# Designing a nanobody against a *Bacillus cereus* EndoU-domain protein

The target is the EndoU domain-containing protein from *Bacillus cereus*, and the binder is a nanobody. Each chain is numbered sequentially from its first residue.

Target: MRRNRLIGFELEIKVLQVCEVNPENGVYRAKVKVGDQVKGAPSTFFPNDWSRTEVLKAIEEAYGNARFQAGSSNAYIGVTSNGMKIRMFLTPNRKIILAFPIYKR

Starting design: EVQLVESGGGLVQAGGSLGLSCSASGLTFSTQSFGWYRQAPGKQREFVARITKDGDILYADTVKGRFTISRDNAKNTVYLQMNSLKPEDTAVYYCSSSRPGGPFYWGQGTLVTVSS

Modelled complex:
């Protein structure tokens, strides 16, 4: 069971089917089951060979340059040094609630 | 210099089997994750299979149950066993290598043609 897509969630996410894996950075999309429910749309994951430490380091890098996403209430997008875009949702105190990569070819 | 060299491509009848190999040099094999991608004429390169440095495996839905990726760290080689081949599997197959946060390396490709 992979947990690197949704930091801070208690529900288990199970990958059912891998739809695509980005050939340039390894970010992938897959159909998932959250608890007992099959999610209607594919979810996006950090590369499956990254440790939790590597995921957290990438999120920290992106946080350092994150910019507010216009039209949202609390979404920000940052970029890692190797070009991975990460969407983050922050509290008013600028603590990260959720972070996940943006899949784009 | 990193080199990935694919071999084992060829012509095979639909329903047949074919084994591909990817020999890697110029890198520390045990720290790498490897993948197979394929590209048919006029199409974008698409994901086939991936095996991580820790042995975790992903397959594209279109090949799951028919293809098997494996690795032999002692021989610095990654394999793709392709069974129950279909004409739509016809493509150039590319081996890839990567580390977390690092660049992706690519081989030159090997042609697989599946005739009906």
């Amino acid at each position: 069971m992979r947990r690197n897509r949704l930091i801070g969630f208690e529900l288990e996410i199970k990958v059912l089917q891998v739809c695509e894996v980005n050939p340039e950075n390894g970010v992938y999309r897959a159909k998932v089951k959250v608890g007992d429910q099959v999610k209607g749309a594919p979810s996006t994951f950090f590369p499956n060979d990254w440790s939790r430490t590597e995921v957290l380091k990438a999120i920290e890098e992106a946080y350092g340059n994150a910019r507010f996403q216009a039209g949202s209430s609390n979404a920000y997008i940052g970029v890692t040094s190797n070009g991975m875009k990460i969407r983050m949702f922050l509290t008013p105190n600028r603590k990260i609630i959720l972070a996940f990569p943006i899949y784009k070819r | 210099e990193v080199q990935l060299v694919e071999s084992g491509g060829g012509l095979v009848q639909a329903g047949g089997s074919l084994g591909l190999s990817c020999s890697a040099s110029g890198l520390t094999f045990s720290t790498q994750s490897f993948g197979w991608y394929r590209q048919a004429p006029g199409k974008q390169r698409e994901f086939v299979a991936r095996i991580t440095k820790d042995g975790d495996i992903l397959y594209a839905d279109t090949v799951k149950g028919r293809f098997t990726i494996s690795r032999d760290n002692a021989k610095n080689t990654v394999y793709l066993q392709m069974n129950s081949l279909k004409p739509e599997d016809t493509a150039v197959y590319y081996c890839s290598s990567s580390r977390p946060g690092g660049p992706f390396y690519w081989g030159q490709g090997t042609l697989v043609t599946v005739s009906s």

Every structure and every verdict below is a prediction model's view of the interface, computed rather than measured in a lab.

## The CDR3 loop at P100 and F104

What happens if the binder takes Y59R in CDR2 and P100A in CDR3? The calculation disfavors this pair, and the starting design stays as the reference. P100 rests against the target's D49, W50 and E54, while A100 keeps only W50 and E54. Position 59 grazes the target's V18 before and after, and the binder's D61 picks up a hydrogen bond to the target's Q17. Alanine's smaller side chain probably covers less of the target, though the two mutations are not separated.

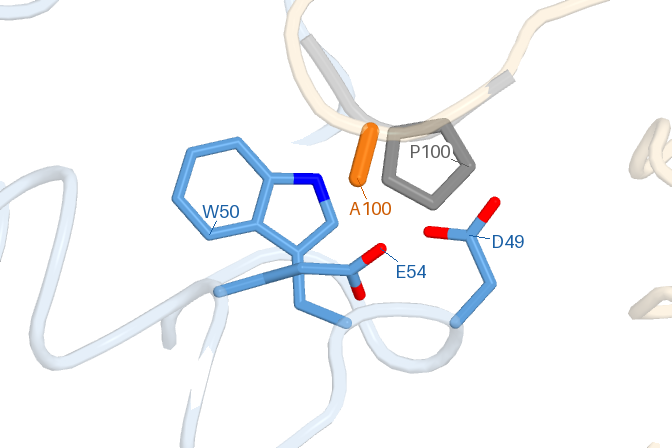
P100A in close-up, with the old side chain in gray, the new one in orange and the target's D49, W50 and E54 in blue. These views use one predicted model apiece and draw its polar contacts as dashes; the discussion ignores those that don't recur across predictions.

How does the reference respond to S33K in CDR1, R50Y in CDR2 and S98K in CDR3? This candidate is strongly disfavored, so none of the three is kept. In the reference, S33 hydrogen-bonds to the target's D49, R50 bonds to N48 and forms a salt bridge with D49, and S98 lightly touches D49. The model cannot place the new side chains with confidence. R50Y gives up a positive charge that pairs with D49, which may hurt, even though the two new lysines bring positive charge of their own.

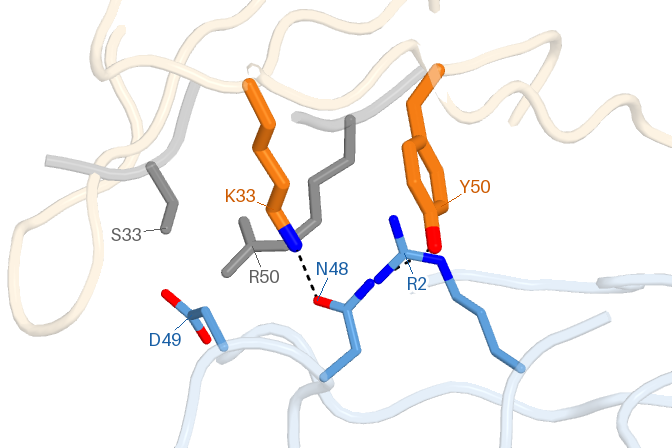
R50Y and S33K in close-up, with the target's R2, N48 and D49.

Can CDR3 take P100I and F104W together? The combination is computed to be highly unfavorable, and the reference is unchanged. F104 sits against the target's P23, E24 and N25, and P100 against D49, W50 and E54. Neither replacement gets a reliable position. Tryptophan is bulkier than phenylalanine and may be hard to fit here, but the isoleucine could equally be at fault.

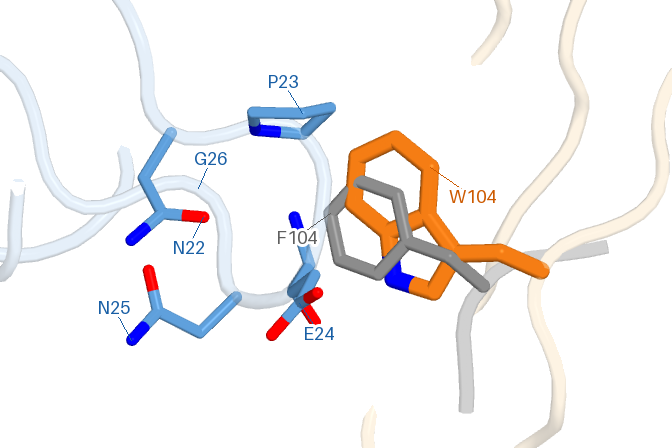
F104W in close-up, with the target's N22, P23, E24, N25 and G26.

What about P100T with F104H, at the same two CDR3 positions? Again the calculation comes down heavily against the candidate, and the reference stands. The contacts at stake are the same: W50 and its neighbors for P100, the P23 to N25 stretch for F104. The predicted pose is too uncertain to show what replaces them. Threonine's polar hydroxyl may suit the target's W50 less well than proline does.

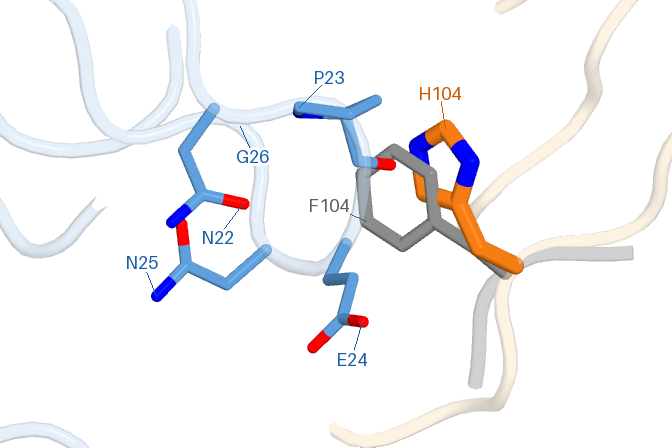
F104H in close-up, with the target's N22, P23, E24, N25 and G26.

## Where CDR2 and CDR3 share the surface

Would L58Y in CDR2 and G101L in CDR3 work as a pair? They are strongly disfavored, and both are dropped. L58 lies on the target's V18 and N48, while G101 uses its backbone to hydrogen-bond to N82. No trustworthy arrangement emerges for either new residue. Tyrosine is larger and more polar than leucine, which may make it a poorer match for V18.

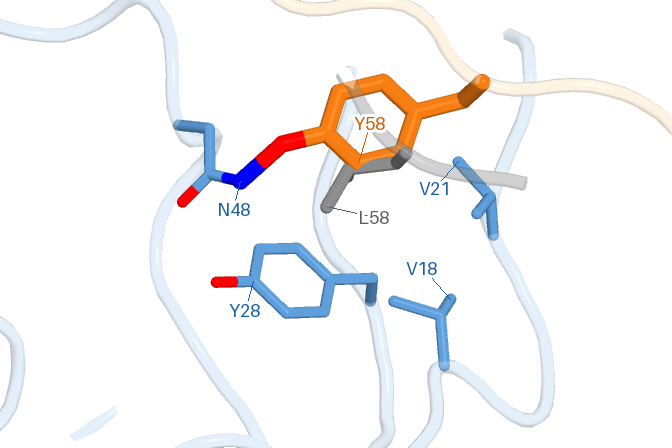
L58Y in close-up, with the target's V18, V21, Y28 and N48.

Next, can the reference accept S33Y in CDR1, D56Y in CDR2 and F104T in CDR3? The calculation finds this trio very unfavorable, and the reference holds. S33 bonds to the target's D49, D56 lightly meets R2 and N48, and F104 covers P23, E24 and N25. With the new side chains left unplaced, the cause cannot be pinned to one of them. One possible cost is D56Y, which removes a negative charge close to the positively charged R2.

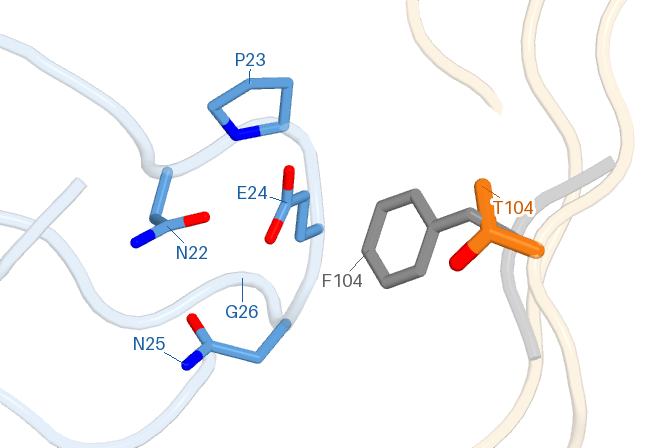
F104T laid onto the earlier design's pose, with the target's N22, P23, E24, N25 and G26.

Does L58R in CDR2 combine with F104I in CDR3? Not by this calculation, which disfavors the candidate strongly and leaves the reference in place. L58 offers a hydrophobic side chain to the target's V18 and also touches N48, and F104 covers P23, E24 and N25. The modelled interface loses its certainty at both positions. A charged arginine is likely a poor partner for the hydrophobic V18.

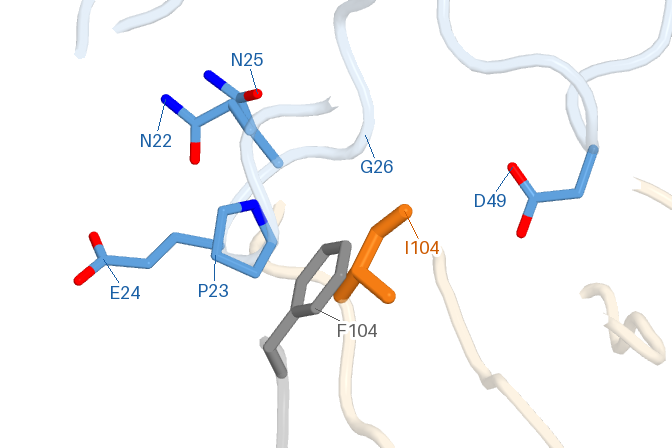
F104I in close-up, with the target's N22, P23, E24, N25, G26 and D49.

What do R50K and L58T in CDR2 do alongside P100F in CDR3? The prediction is much worse than for the reference, and all three are set aside. They alter the contacts to N48 and D49 from R50, to V18 and N48 from L58, and to D49, W50 and E54 from P100. None of the replacements settles into a dependable pose. R50K keeps the positive charge, so loss of charge does not explain the result; L58T, smaller and more polar, may offer V18 too little.

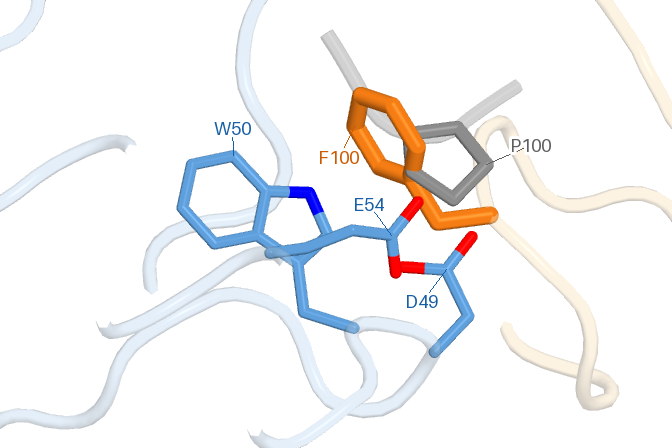
P100F in close-up, with the target's D49, W50 and E54.

How does R50N in CDR2 fare with F104S in CDR3? This candidate is computed to be far less favorable than the reference and is not carried forward. R50 forms a salt bridge with the target's D49 and a hydrogen bond to N48, while F104 covers P23, E24 and N25. The model offers no clear view of the altered contacts. Asparagine is neutral and cannot replace that salt bridge, a plausible reason for the drop.

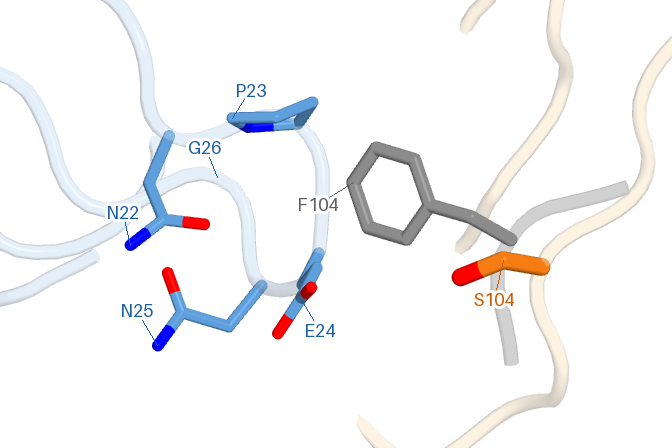
F104S laid onto the earlier design's pose, with the target's N22, P23, E24, N25 and G26.

And if F104S in CDR3 comes with L58M in CDR2 instead? This candidate is favored by the calculation, and both mutations enter the reference. M58 keeps the target's V18 and N48 and adds Y28. S104 is left with E24 alone, having given up P23 and N25, and the backbone hydrogen bond from the binder's R45 to the target's R105 disappears. Methionine's hydrophobic side chain probably suits V18 and Y28. The result also shows that F104S can be tolerated, which puts more suspicion on R50N in the previous candidate.

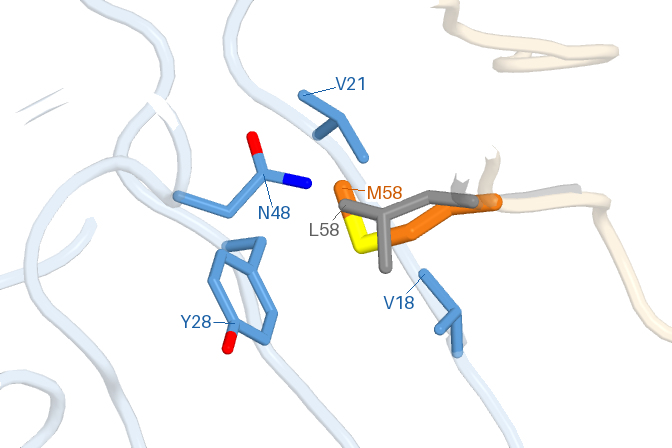
L58M in close-up, with the target's V18, V21, Y28 and N48.

## The CDR3 run from 96 to 104 and its CDR2 neighbors

What if three adjacent CDR3 residues change at once, with S98N, R99K and P100V? The trio is computed to be favorable and joins the reference. S98 only skims the target's P23, E24 and D49, whereas N98 settles against N25. V100 keeps all of P100's contacts with D49, W50 and E54, and position 99 has no lasting contact either way. Asparagine's larger polar side chain may be the useful part, though the three are never tested apart.

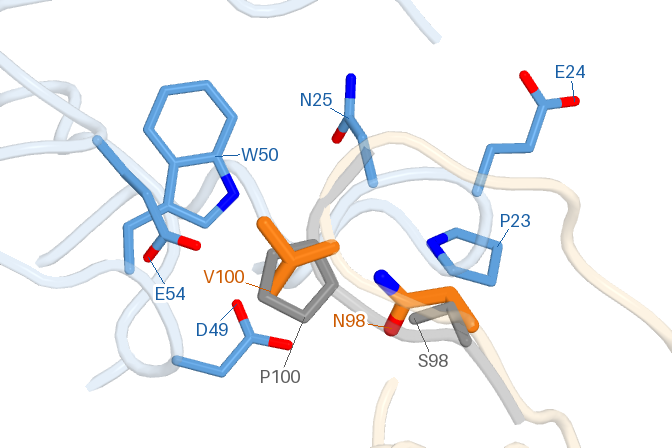
P100V and S98N in close-up, with the target's P23, E24, N25, D49, W50 and E54.

Can CDR2 carry K53R and D54K? The calculation disfavors them, and the reference keeps K53 and D54. K53's side chain hydrogen-bonds to the backbone of the target's D49. R53 retains that bond and adds a salt bridge with E54, while position 54 lacks a stable contact before and after. On contacts alone this looks like a gain, so they do not explain the verdict.

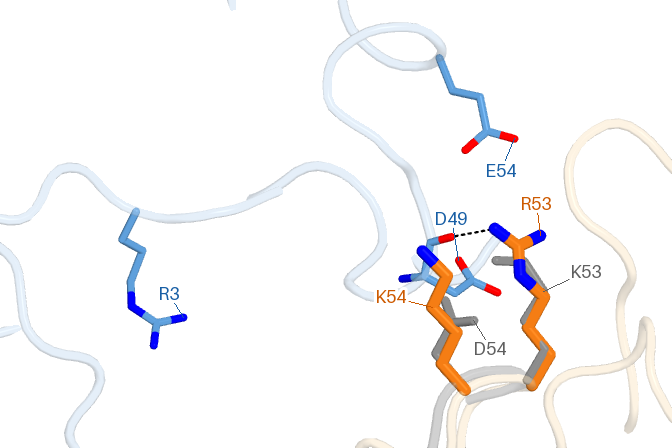
K53R and D54K in close-up, with the target's R3, D49 and E54.

Is there room in CDR3 for S96D and S104N? The candidate is strongly disfavored, and the serines remain. S96 brushes the target's P23, and S104 rests on E24. How the new residues would sit is left unresolved. The aspartate adds a negative charge in the neighborhood of the negative E24, so repulsion is a reasonable suspicion.

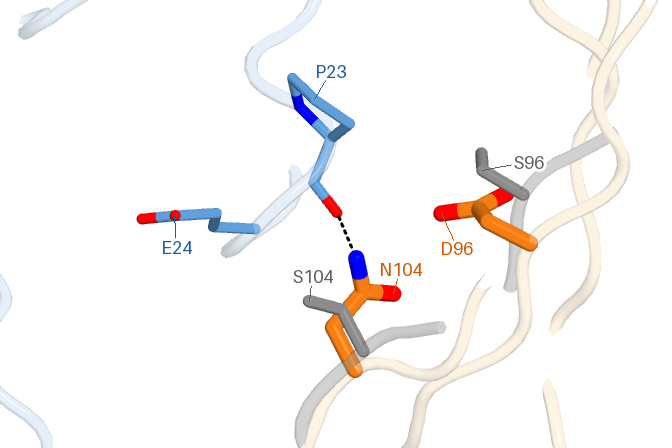
S104N and S96D in close-up, with the target's P23 and E24.

## CDR3 position 101 and the W50 surface

What changes with Q32Y in CDR1 and G101F in CDR3? The calculation favors the pair, and both become part of the reference. G101 merely grazes the target's N82; F101 covers W50, E54 and A58 and makes a backbone hydrogen bond to N82. S33 loses its packing against D49 but keeps its hydrogen bond. Phenylalanine gives a bare position an aromatic side chain to set against W50, which probably helps. Position 32 makes no lasting contact in either version, so any contribution from Y32 stays hidden.

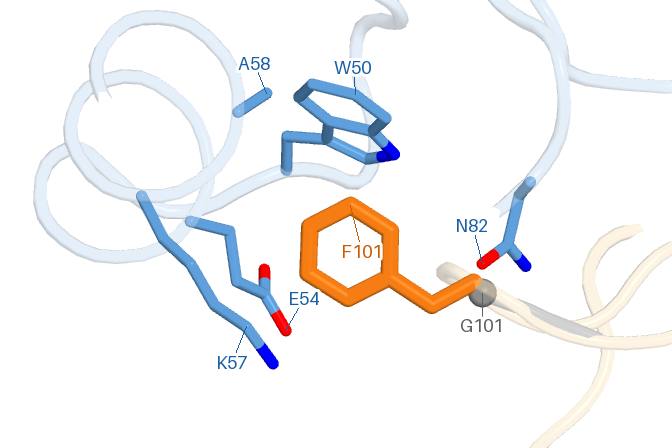
G101F in close-up, with the target's W50, E54, K57, A58 and N82.

Do T52V and D54R in CDR2 go with V100S in CDR3? They are computed to be unfavorable, and the reference is kept. V52 holds the same N48 and D49 contacts as T52, R54 gains a hydrogen bond to the backbone of D49, and M58 now reaches V21 as well. S100 swaps V100's packing for hydrogen bonds to W50 and E54. Meanwhile N98 lets go of N25, and F101 loses its backbone bond to N82. Replacing hydrophobic valine with small, polar serine beside W50 may cost more than the new bonds return.

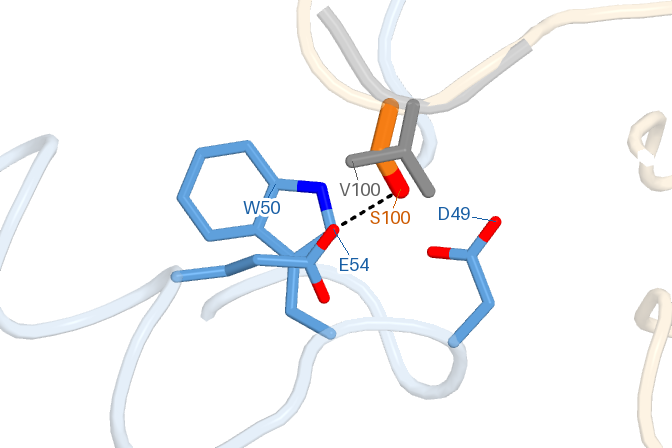
V100S in close-up, with the target's D49, W50 and E54.

How do S33T in CDR1, K53P in CDR2 and F101Y in CDR3 behave together? The calculation rejects this set by a wide margin, and the reference does not move. S33 bonds to the target's D49, K53 to the backbone of that same residue, and F101 covers W50, E54 and A58 while its backbone bonds to N82. What becomes of these contacts is not confidently modelled. K53P removes the side chain that bonds to D49, a likely loss, but the other two changes may matter too.

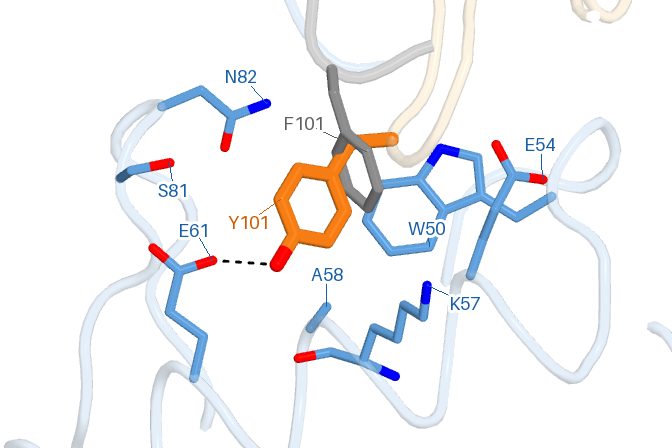
F101Y in close-up, with the target's W50, E54, K57, A58, E61, S81 and N82.

## Around N48 and D49, and across to E24

Can R50K in CDR2 be paired with N98A in CDR3? The pair is predicted to be much worse than the reference, so R50 and N98 remain. R50 joins the target's N48 and D49, and N98 lies against E24 and N25. The calculation yields no firm position for either substitute. Alanine lacks asparagine's polar amide and may leave E24 and N25 poorly matched, while lysine at least preserves the charge at position 50.

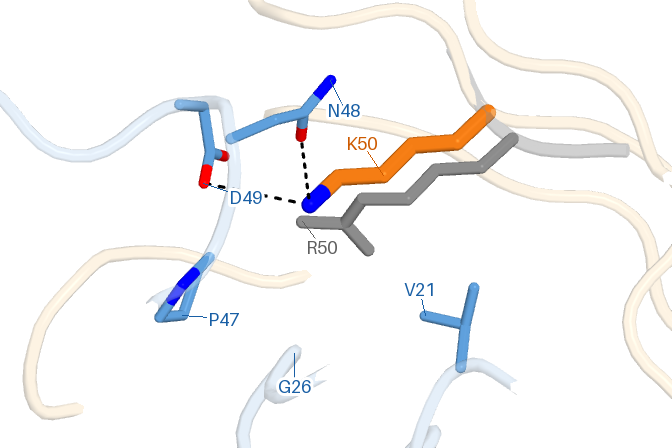
R50K in close-up, with the target's V21, G26, P47, N48 and D49.

What if tyrosine goes in twice, as T52Y in CDR2 and S104Y in CDR3? The calculation strongly disfavors the candidate, and neither tyrosine is adopted. T52 rests on the target's N48 and D49, and S104 on E24. The altered side chains cannot be located reliably. Both replacements are far larger than the residues they displace, so crowding is a fair guess at one site or both.

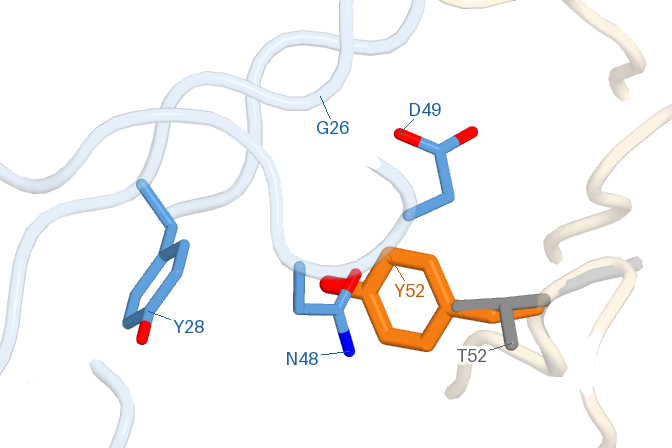
T52Y laid onto the earlier design's pose, with the target's G26, Y28, N48 and D49.

The best design overall is therefore the reference carrying Q32Y, L58M, S98N, R99K, P100V, G101F and F104S. It is strongly favored over the starting design, and its predicted interface is confident.

Final design: EVQLVESGGGLVQAGGSLGLSCSASGLTFSTYSFGWYRQAPGKQREFVARITKDGDIMYADTVKGRFTISRDNAKNTVYLQMNSLKPEDTAVYYCSSNKVFGPSYWGQGTLVTVSS

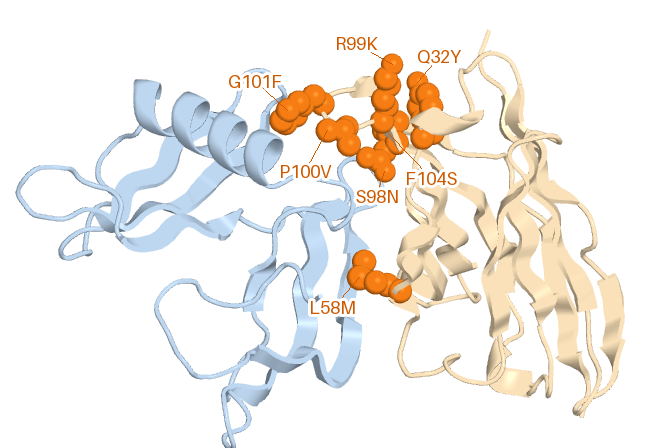
The whole final complex, with the target in pale blue, the binder in pale orange and the side chains that differ from the start as orange spheres.

## What this target wants from a binder

The predictions favor a positively charged, hydrogen-bonding anchor at the target's N48 and D49. Arginine at binder position 50 fills that role, and every candidate that replaces it, even with lysine, is strongly disfavored, though always with other changes alongside. S33 and K53 also bond to D49, and no candidate that alters them is favored. T52 is best left small: valine keeps its contacts but arrives in a disfavored set, and tyrosine in a strongly disfavored one.

Position 58 calls for an uncharged, hydrophobic side chain against the target's V18 and Y28. Methionine is the favored choice, while tyrosine, arginine and threonine all appear in strongly disfavored candidates.

In CDR3, the W50 and E54 surface is best met by valine at 100 and phenylalanine at 101. Alanine or serine at 100 looks too slight, but hydrophobicity alone is no guarantee, since isoleucine and phenylalanine there also sit in failed combinations. At 101, leucine and tyrosine do no better in theirs.

Near the target's E24 and N25, asparagine at 98 and serine at 104 are the favored pairing. Lysine or alanine at 98, and larger side chains at 104, are best avoided on present evidence, as is added negative charge near E24. Since mutations nearly always travel together here, these are preferences to test one at a time, not settled rules.